Researcher: The target is a bacterial protein annotated as "RNA signal recognition particle 4.5S RNA": MPKYVDGFVLPVPKKNLAAYFKMAKAASKVWRDHGALEYRECVGEDMKVKFGTPFPKQMNCKPSETVVFSWIVYKSRAHRDQVNAKVMKDPRIAEMCDEKNMPFDAKRMLYGGFSVAVEI

The starting antibody Fv, numbered sequentially along each chain, is: VH: EVQLVQSGAEVKKPGESLKISCKGSGYWGFAGLIGWVRQMPGKGLEWMGIIYLLDDDTRYSPSFQGQVTISADKSITTAYLQWSSLKASDTAMYYCARSNPFISVNVLFLWGQGTLVTVSS VL: DIVMTQTPLSSPVTLGQPASISCRSSQSLEDDYGKNWLSWLQQRPGQPPRLLIYEAYYRASGVPDRFSGSGAGTDFTLKISRVEAEDVGVYYCMQTDEPPWTFGGGTKVEIK

This is the structural model for those sequences.
């Protein structure tokens, strides 16, 4: 059965990056405790590209914003669904999902699940 | 454990207003939806409508459009179903249910215990 | 509106024997990604509905592996490989492919 990946791309105000990665570090522990294989949170660095569309342009980023690219790896689609069911019931996640305290605008986040087609 | 807890049973008369609640704990978030389902005595399940939590976009079954109002208050993690004027035919069990957008977008994973509404003169 | 037709209406079964419930939809529930937007719910006597199967095939958390879903398009089946006493109740299929979301009429499973 192929591995499975949840992918995220979102604009984050630069002033909120410290708060965002503090939240991301706490979230990573929750996903890993429930069996996720990998959890990565990456900040954009090399974004001026001529092959394809740059992430900041596609995301309509303001100069005050940066792009975060994140993913979570699971054993399979079924495993991903089991992990996410447990994560969503975890009390530690409730504190992070408070709309008032979100360091980013969830309406501008790209999210989806991907089946791994090629790996080595 | 995360649950949806609904307000208690109601005994009402025709013409009265009513607002019942569905309170979530734990993962009340900016994504997903809350749905409302009616079950008349001895009958099956009927979808009444849903509210999307991110933008409060609300969709009703045609059978219930204009009959009820679905709303949410994210500050207290609560969704509501309300009638401005109850009818005897509104006597039923009412369930709320919630999606998990990190598993499947249109699936009602978690169900409340139900609220029995009795409307009689 | 998508009409959901369940058969049988009643399924008396002997403990330990299999049960099979059919659900037919008036139009395909398959989306452009090949997902079938069909759920199976269980309602035990006096209890709220409980999700068993979603996207036609996946078991919800905590659902025993004696429950399985199959089918695609317009024809779907819920199977219980060995019925236990706790499986008594009414089973519903539900489509969430196109609003208004609709349920089947229910199938009562009981021990004979």
């Amino acid at each position: 059965m192929p591995k499975y990946v949840d992918g995220f791309v979102l604009p984050v105000p630069k002033k909120n990056l410290a708060a965002y990665f503090k939240m991301a570090k706490a979230a990573s522990k929750v996903w890993r405790d429930h069996g996720a294989l990998e959890y990565r949170e990456c900040v954009g660095e090399d974004m001026k590209v001529k092959f394809g569309t740059p992430f900041p342009k596609q995301m309509n980023c303001k100069p005050s914003e940066t792009v975060v690219f994140s993913w979570i790896v699971y054993k399979s689609r079924a495993h991903r669904d089991q992990v996410n069911a447990k994560v969503m019931k975890d009390p530690r996640i409730a504190e992070m999902c408070d709309e008032k305290n979100m360091p980013f605008d969830a309406k501008r986040m790209l999210y989806g699940g991907f089946s791994v087609a090629v790996e080595i | 454990e995360v649950q949806l807890v609904q307000s208690g049973a109601e005994v009402k008369k025709p013409g009265e207003s009513l607002k019942i609640s569905c309170k979530g704990s734990g993962y009340w978030g900016f994504a997903g939806l809350i749905g409302w389902v009616r079950q008349m005595p001895g009958k099956g399940l009927e979808w009444m409508g849903i509210i999307y939590l991110l933008d409060d976009d609300t969709r009703y079954s045609p059978s219930f459009q204009g009959q009820v109002t679905i709303s949410a208050d994210k500050s207290i993690t609560t969704a509501y179903l309300q009638w401005s004027s109850l009818k005897a035919s509104d006597t039923a069990m009412y369930y709320c249910a919630r999606s998990n957008p990190f598993i499947s977008v249109n699936v009602l994973f978690l169900w409340g215990q139900g609220t029995l509404v009795t409307v009689s003169s | 509106d998508i009409v959901m037709t369940q058969t049988p209406l009643s399924s008396p079964v002997t403990l330990g024997q299999p049960a099979s419930i059919s659900c037919r939809s008036s139009q395909s529930l398959e989306d452009d990604y090949g997902k079938n937007w069909l759920s199976w719910l269980q309602q035990r006597p006096g209890q709220p509905p409980r999700l068993l199967i979603y996207e036609a095939y996946y078991r919800a958390s905590g659902v025993p592996d004696r429950f399985s879903g199959s089918g695609a398009g317009t024809d779907f089946t819920l199977k219980i490989s060995r019925v236990e006493a706790e499986d008594v109740g009414v089973y519903y299929c539900m489509q969430t492919d196109e609003p208004p979301w609709t349920f089947g009429g229910g199938t009562k499973v009981e021990i004979k």

Where do they meet?

Modeller: Mainly along the target helix spanning R77 to K89. Heavy-chain F102 and I103, in CDR-H3, hydrogen-bond to it through their backbone, while the light chain meets target R77 and D81. Other heavy-chain residues reach target E99, A106 and K107. None of these antibodies has been made or tested; structures and outcomes alike are computed.

Researcher: How would you classify light-chain Y58→R: enhancing, neutral or detrimental?

Modeller: Enhancing, by prediction, so it becomes the working design. Both side chains at this CDR-L2 position rest against target R77. Arginine also brings like charges together, so the contacts don't explain the gain.

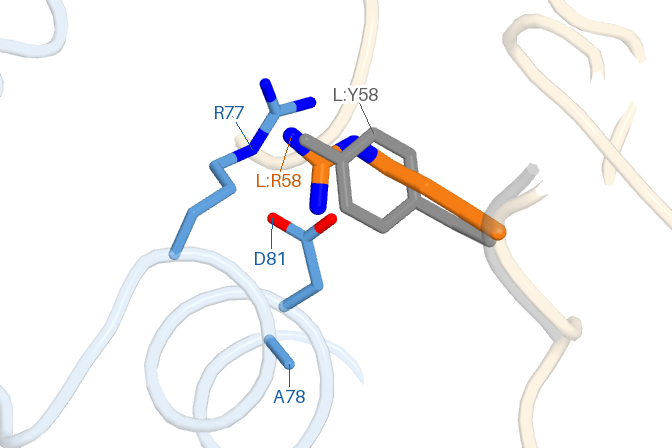
Light-chain Y58→R beside target R77, A78 and D81, with the old side chain gray, the new one orange and target residues blue. Each close-up shows one of several predicted models, with close polar atoms joined by dashes; a bond that most other predictions lack is treated as absent in the text.

Researcher: Does light-chain K35→E make the binder less effective?

Modeller: Yes, predicted binding weakens. The CDR-L1 lysine sits near the similarly charged target R77, but glutamate forms no lasting contact in its place. Elsewhere, heavy-chain N100 gains a hydrogen bond to the target N84 backbone, while heavy-chain F30 leaves target E99, which may contribute to the loss.

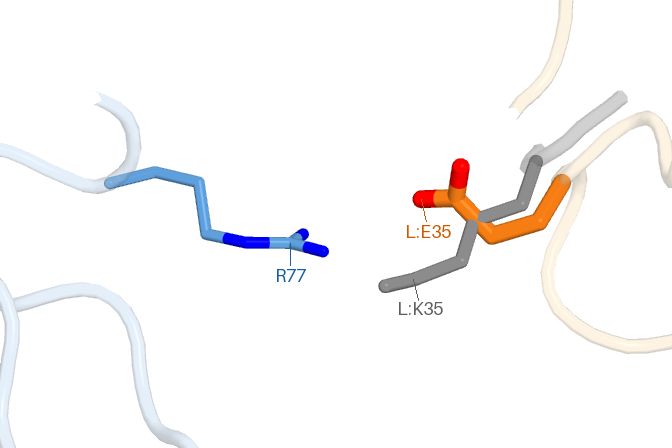
Light-chain K35→E with target R77.

Researcher: Should I prioritize heavy-chain Y27→W/F102→L/S104→R with light-chain Y54→L?

Modeller: No, predicted binding falls sharply, and the antibody cannot be placed reliably. Beforehand, heavy-chain Y27 lies against target M88, I93 and A94, heavy-chain F102 meets target N84 and Y111, and light-chain Y54 hydrogen-bonds to target D81. Leucine cannot keep that bond, and heavy-chain R104 might repel target R77, but no substitution is isolated.

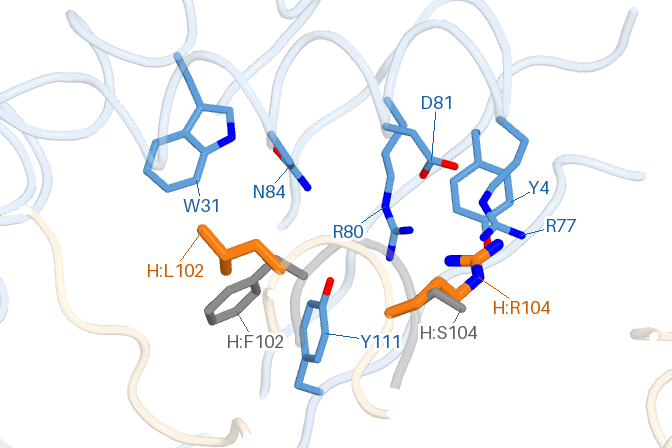
Heavy-chain F102→L/S104→R laid onto the earlier pose, near target R77, N84 and Y111.

Researcher: I'm considering ordering heavy-chain S99→Q with light-chain R58→Y. Does it bind better or worse?

Modeller: Far worse in the prediction, with no trustworthy binding geometry. This amounts to the starting antibody plus heavy-chain Q99, which casts suspicion on glutamine. The serine only grazes target M88, so a longer side chain may disturb CDR-H3.

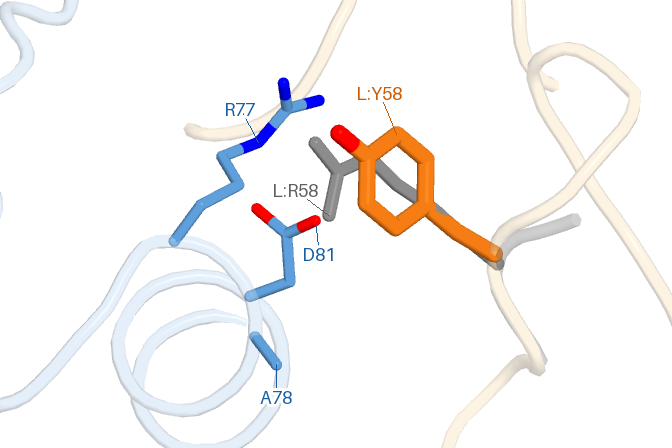
Light-chain R58→Y with target R77, A78 and D81.

Researcher: Is heavy-chain L54→V/S104→R enhancing, neutral or detrimental?

Modeller: Strongly detrimental, as modelled, and no convincing complex emerges. Heavy-chain L54, in CDR-H2, rests on target A106 and K107, which shorter valine might not reach. Heavy-chain S104 brushes target R77. Both designs with arginine there fare badly, though neither changes it alone.

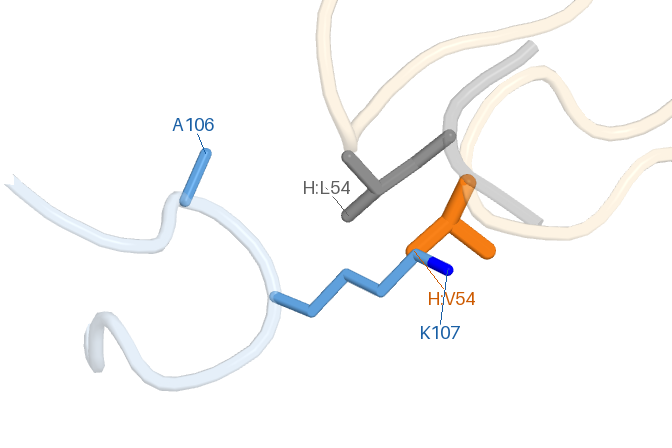
Heavy-chain L54→V laid onto the earlier pose, beside target A106 and K107.

Researcher: Does heavy-chain A31→M/I103→V render it less effective?

Modeller: No, it is predicted to be more effective, and both substitutions join the working design. In CDR-H1, methionine just reaches target M109, where alanine has no stable contact. Valine keeps isoleucine's backbone hydrogen bonds to target R77 and R80 and its packing against D81, N84 and A85. Either added reach or a trimmer fit could help.

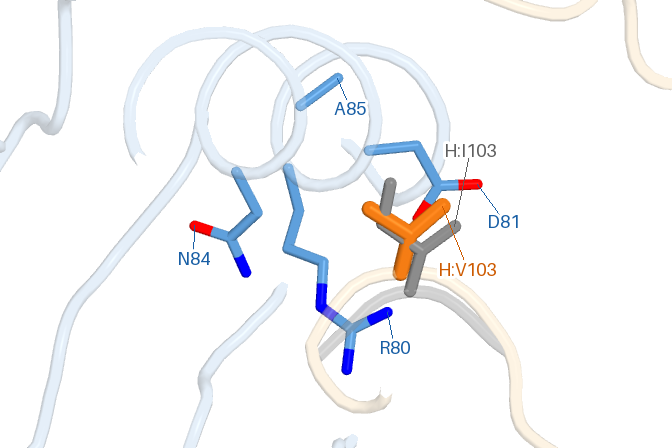
Heavy-chain I103→V with target R80, D81, N84 and A85.

Researcher: Does heavy-chain G26→A/W28→R/L54→D with light-chain K35→L deserve priority?

Modeller: No, expected binding falls. Heavy-chain W28 nestles against target W31, I93 and C97, whereas arginine only skims the surface nearby. Heavy-chain D54 trades packing on target A106 and K107 for a backbone hydrogen bond to K107. The new alanine and leucine make little or no contact. Lost hydrophobic packing is a plausible cause.

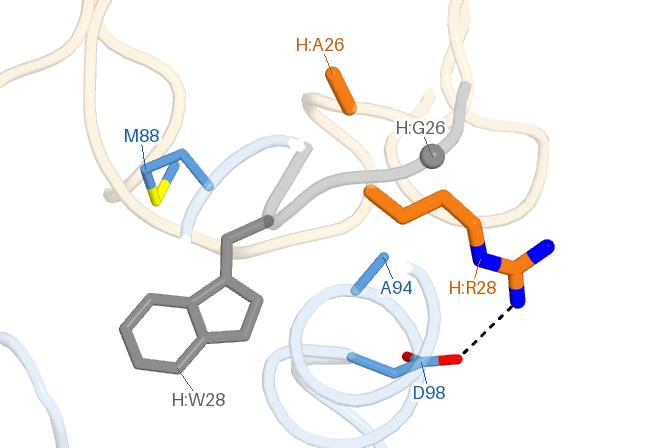
Heavy-chain G26→A/W28→R near target M88, A94 and D98, with the old binder laid onto the new pose.

Researcher: If I order heavy-chain P101→M, should I expect better or worse binding?

Modeller: Expect worse. Methionine packs against target Y111, which proline hardly reaches, so added contact is no guarantee. Proline's rigidity may hold CDR-H3 in shape for the neighboring backbone hydrogen bonds.

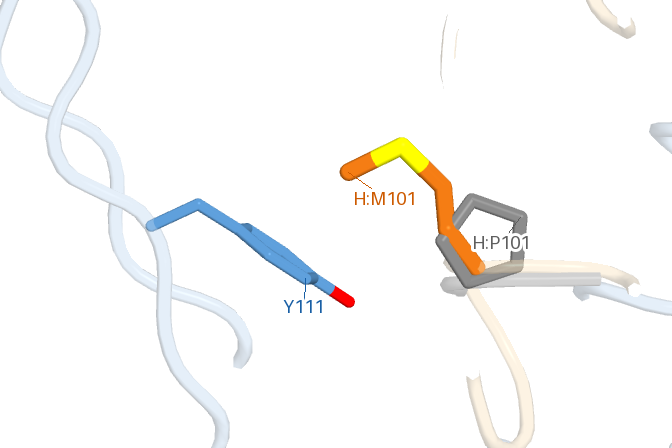
Heavy-chain P101→M with target Y111.

Researcher: How would you classify heavy-chain F30→R/F102→L with light-chain K35→R/Y54→V?

Modeller: Highly detrimental to predicted affinity, leaving the binding mode unresolved. It removes the heavy-chain F30 ring from target D98, E99 and M102, the heavy-chain F102 ring from target N84, M88 and Y111, and the light-chain Y54 hydrogen bond to target D81. Light-chain R35 stays positive. The aromatic losses are plausible causes, but cannot be separated.

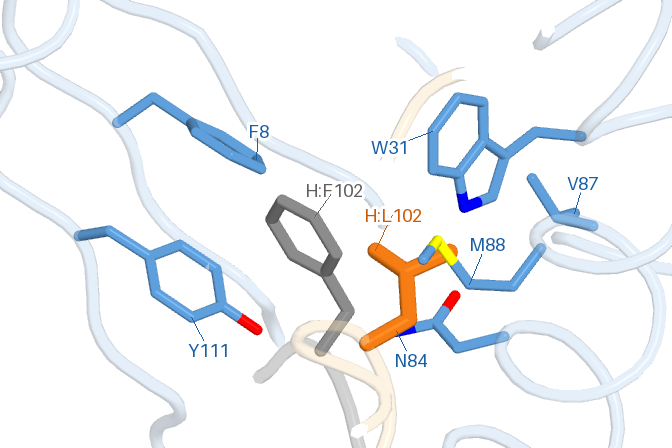
Heavy-chain F102→L laid onto the earlier pose, among target F8, N84, M88 and Y111.

Researcher: Is the binder less effective with heavy-chain M31→Y and light-chain R58→E?

Modeller: Yes, far less by prediction, with no dependable placement. Glutamate might seem a better partner for target R77 than arginine, and tyrosine might be too bulky where methionine approaches target M109, but this pair settles neither idea.

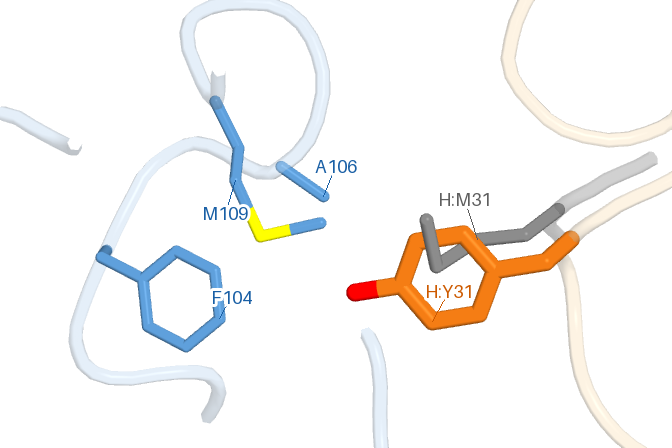
Heavy-chain M31→Y with target F104, A106 and M109.

Researcher: Should I prioritize heavy-chain M31→A/V103→I/V105→P with light-chain R58→Y?

Modeller: No, computed binding falls. This restores the starting antibody apart from the proline, which has no persistent target contact. Alanine gives up the light touch on target M109, while isoleucine and tyrosine keep their predecessors' partners. Undoing the earlier gains probably accounts for the drop.

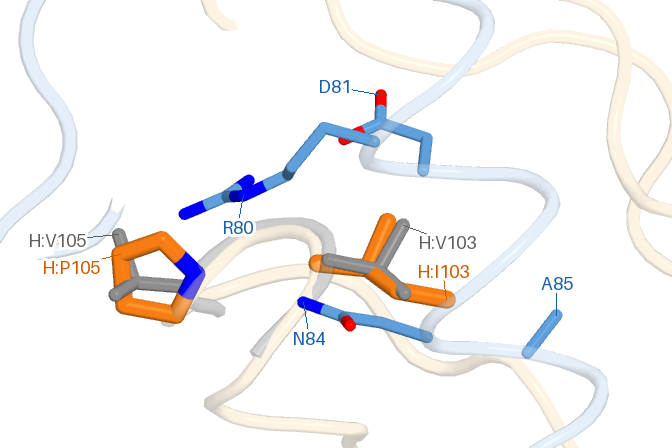
Heavy-chain V103→I/V105→P with target R80, D81, N84 and A85.

Researcher: Would heavy-chain D56→S/V103→A be a better or worse one to order?

Modeller: Much worse for predicted binding, and its position on the target is uncertain. Heavy-chain D56 has no regular target partner, whereas valine covers target D81, N84 and A85. Alanine may be too small for that patch, though an indirect effect of the serine remains possible.

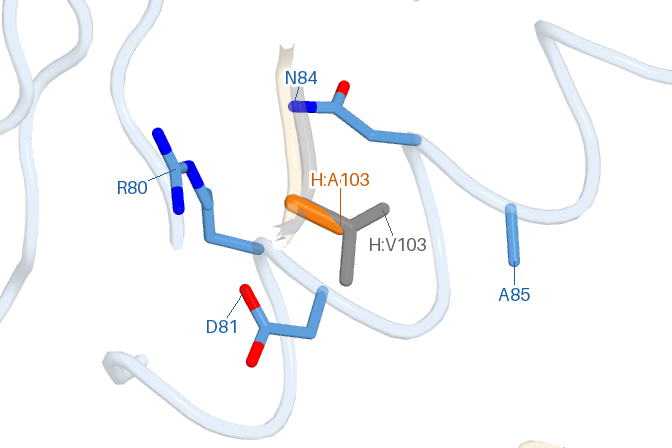
Heavy-chain V103→A with target R80, D81, N84 and A85.

Researcher: Is heavy-chain G29→I/N106→Y enhancing, neutral or detrimental?

Modeller: Enhancing, as computed, and both enter the working design. Neither position holds a target contact before or after, so there is no direct explanation. The larger side chains might help settle CDR-H1 and CDR-H3.

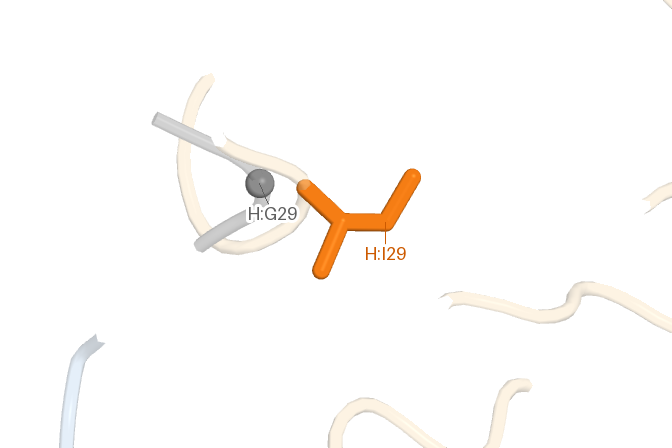
Heavy-chain G29→I, with no target residue close enough to draw.

Researcher: Does heavy-chain V105→P/F109→E with light-chain K35→N/D97→L make it less effective?

Modeller: No, modelled binding improves, and all four carry forward. None of the new residues steadily touches the target. Asparagine removes a positive charge near target R77, but so does the unfavorable glutamate, so that alone is an inadequate explanation. Meanwhile, heavy-chain Y27 gains packing on target A94, and heavy-chain W28 loses target I93 and C97.

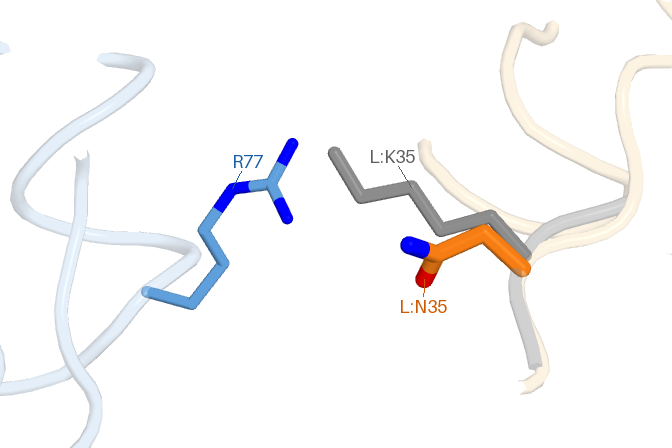
Light-chain K35→N with target R77.

Researcher: Should heavy-chain F30→M/M31→T/Y52→F/V103→S be a priority?

Modeller: No, predicted binding drops steeply. Heavy-chain M31 by now rests on target A106 and M109, and threonine loses both. Serine gains a hydrogen bond to the target D81 backbone but gives up valine's contacts with target R77, N84 and A85. Heavy-chain M30 still meets target E99, and heavy-chain F52 stays out of contact. Elsewhere, heavy-chain W28 regains packing, but heavy-chain I29 leaves target M88 and heavy-chain K74 loses its salt bridge to target E99. The small polar replacements look the likeliest causes.

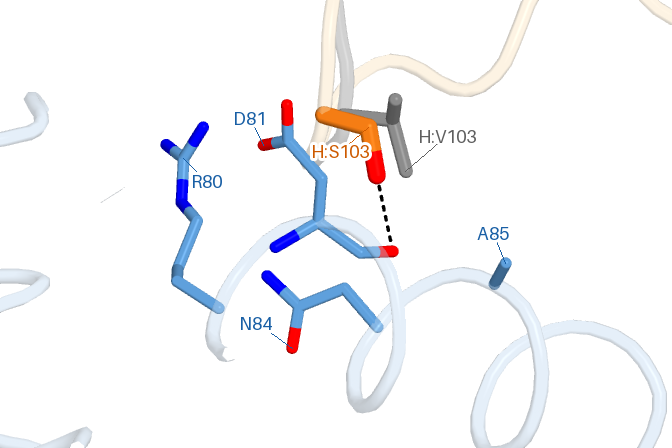
Heavy-chain V103→S with target R80, D81, N84 and A85.

Researcher: I'm weighing heavy-chain V103→I with light-chain R58→Y. Better or worse than the working design?

Modeller: Far worse in predicted binding. Both positions keep their target partners, while heavy-chain Y27 loses target A94 and heavy-chain W28 regains target I93. Such modest shifts don't explain so large a drop.

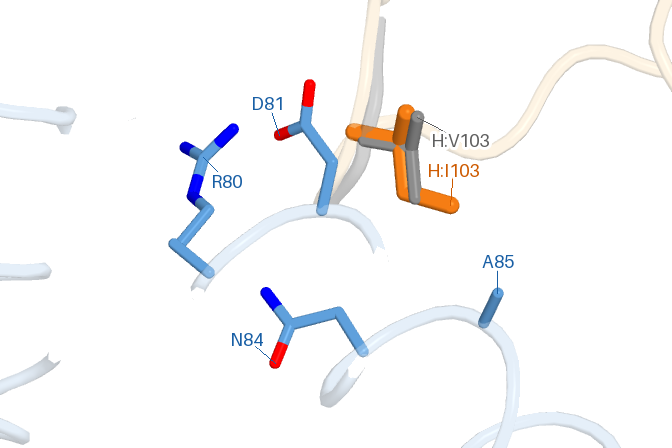
Heavy-chain V103→I with target R80, D81, N84 and A85.

Researcher: Which design comes out best overall?

Modeller: The one carrying heavy-chain G29→I/A31→M/I103→V/V105→P/N106→Y/F109→E and light-chain K35→N/Y58→R/D97→L, predicted to bind far better than the start, with a confidently modelled interface: VH: EVQLVQSGAEVKKPGESLKISCKGSGYWIFMGLIGWVRQMPGKGLEWMGIIYLLDDDTRYSPSFQGQVTISADKSITTAYLQWSSLKASDTAMYYCARSNPFVSPYVLELWGQGTLVTVSS VL: DIVMTQTPLSSPVTLGQPASISCRSSQSLEDDYGNNWLSWLQQRPGQPPRLLIYEAYRRASGVPDRFSGSGAGTDFTLKISRVEAEDVGVYYCMQTLEPPWTFGGGTKVEIK

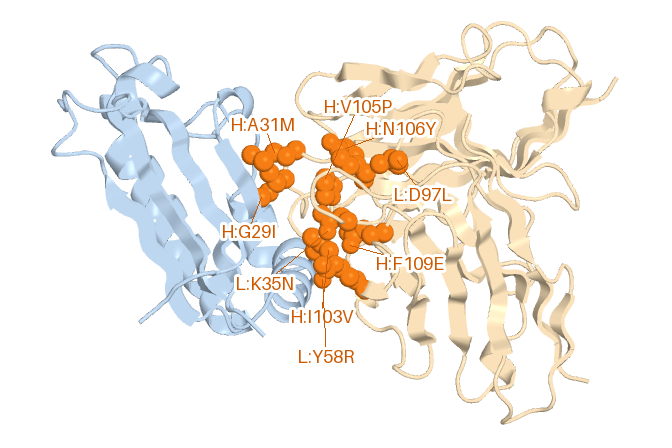
The final complex, with the target pale blue, the binder pale orange and side chains that differ from the start as orange spheres.

Researcher: What does this target want from a binder?

Modeller: The predictions favor a CDR-H3 whose backbone hydrogen-bonds to target R77, R80 and N84, with proline at heavy-chain 101, an aromatic ring at 102 against target M88 and Y111, and compact, hydrophobic valine at 103. Around that core, they favor packing from heavy-chain Y27, I29, F30, M31 and L54, and retain the heavy-chain K74 salt bridge to target E99.

Light-chain Y54 supplies a hydrogen bond to target D81, and light-chain E55 a salt bridge to target R77. Arginine is preferred over tyrosine at light-chain 58, the only gain traced to a single substitution.

The predictions disfavor heavy-chain M101 and light-chain E35, so neither extra packing nor simple charge matching is a safe guide. With less certainty, because the substitutions come in groups, they also argue against stripping out the interface aromatics, shrinking heavy-chain 103 to alanine or serine, or introducing heavy-chain Q99 or R104.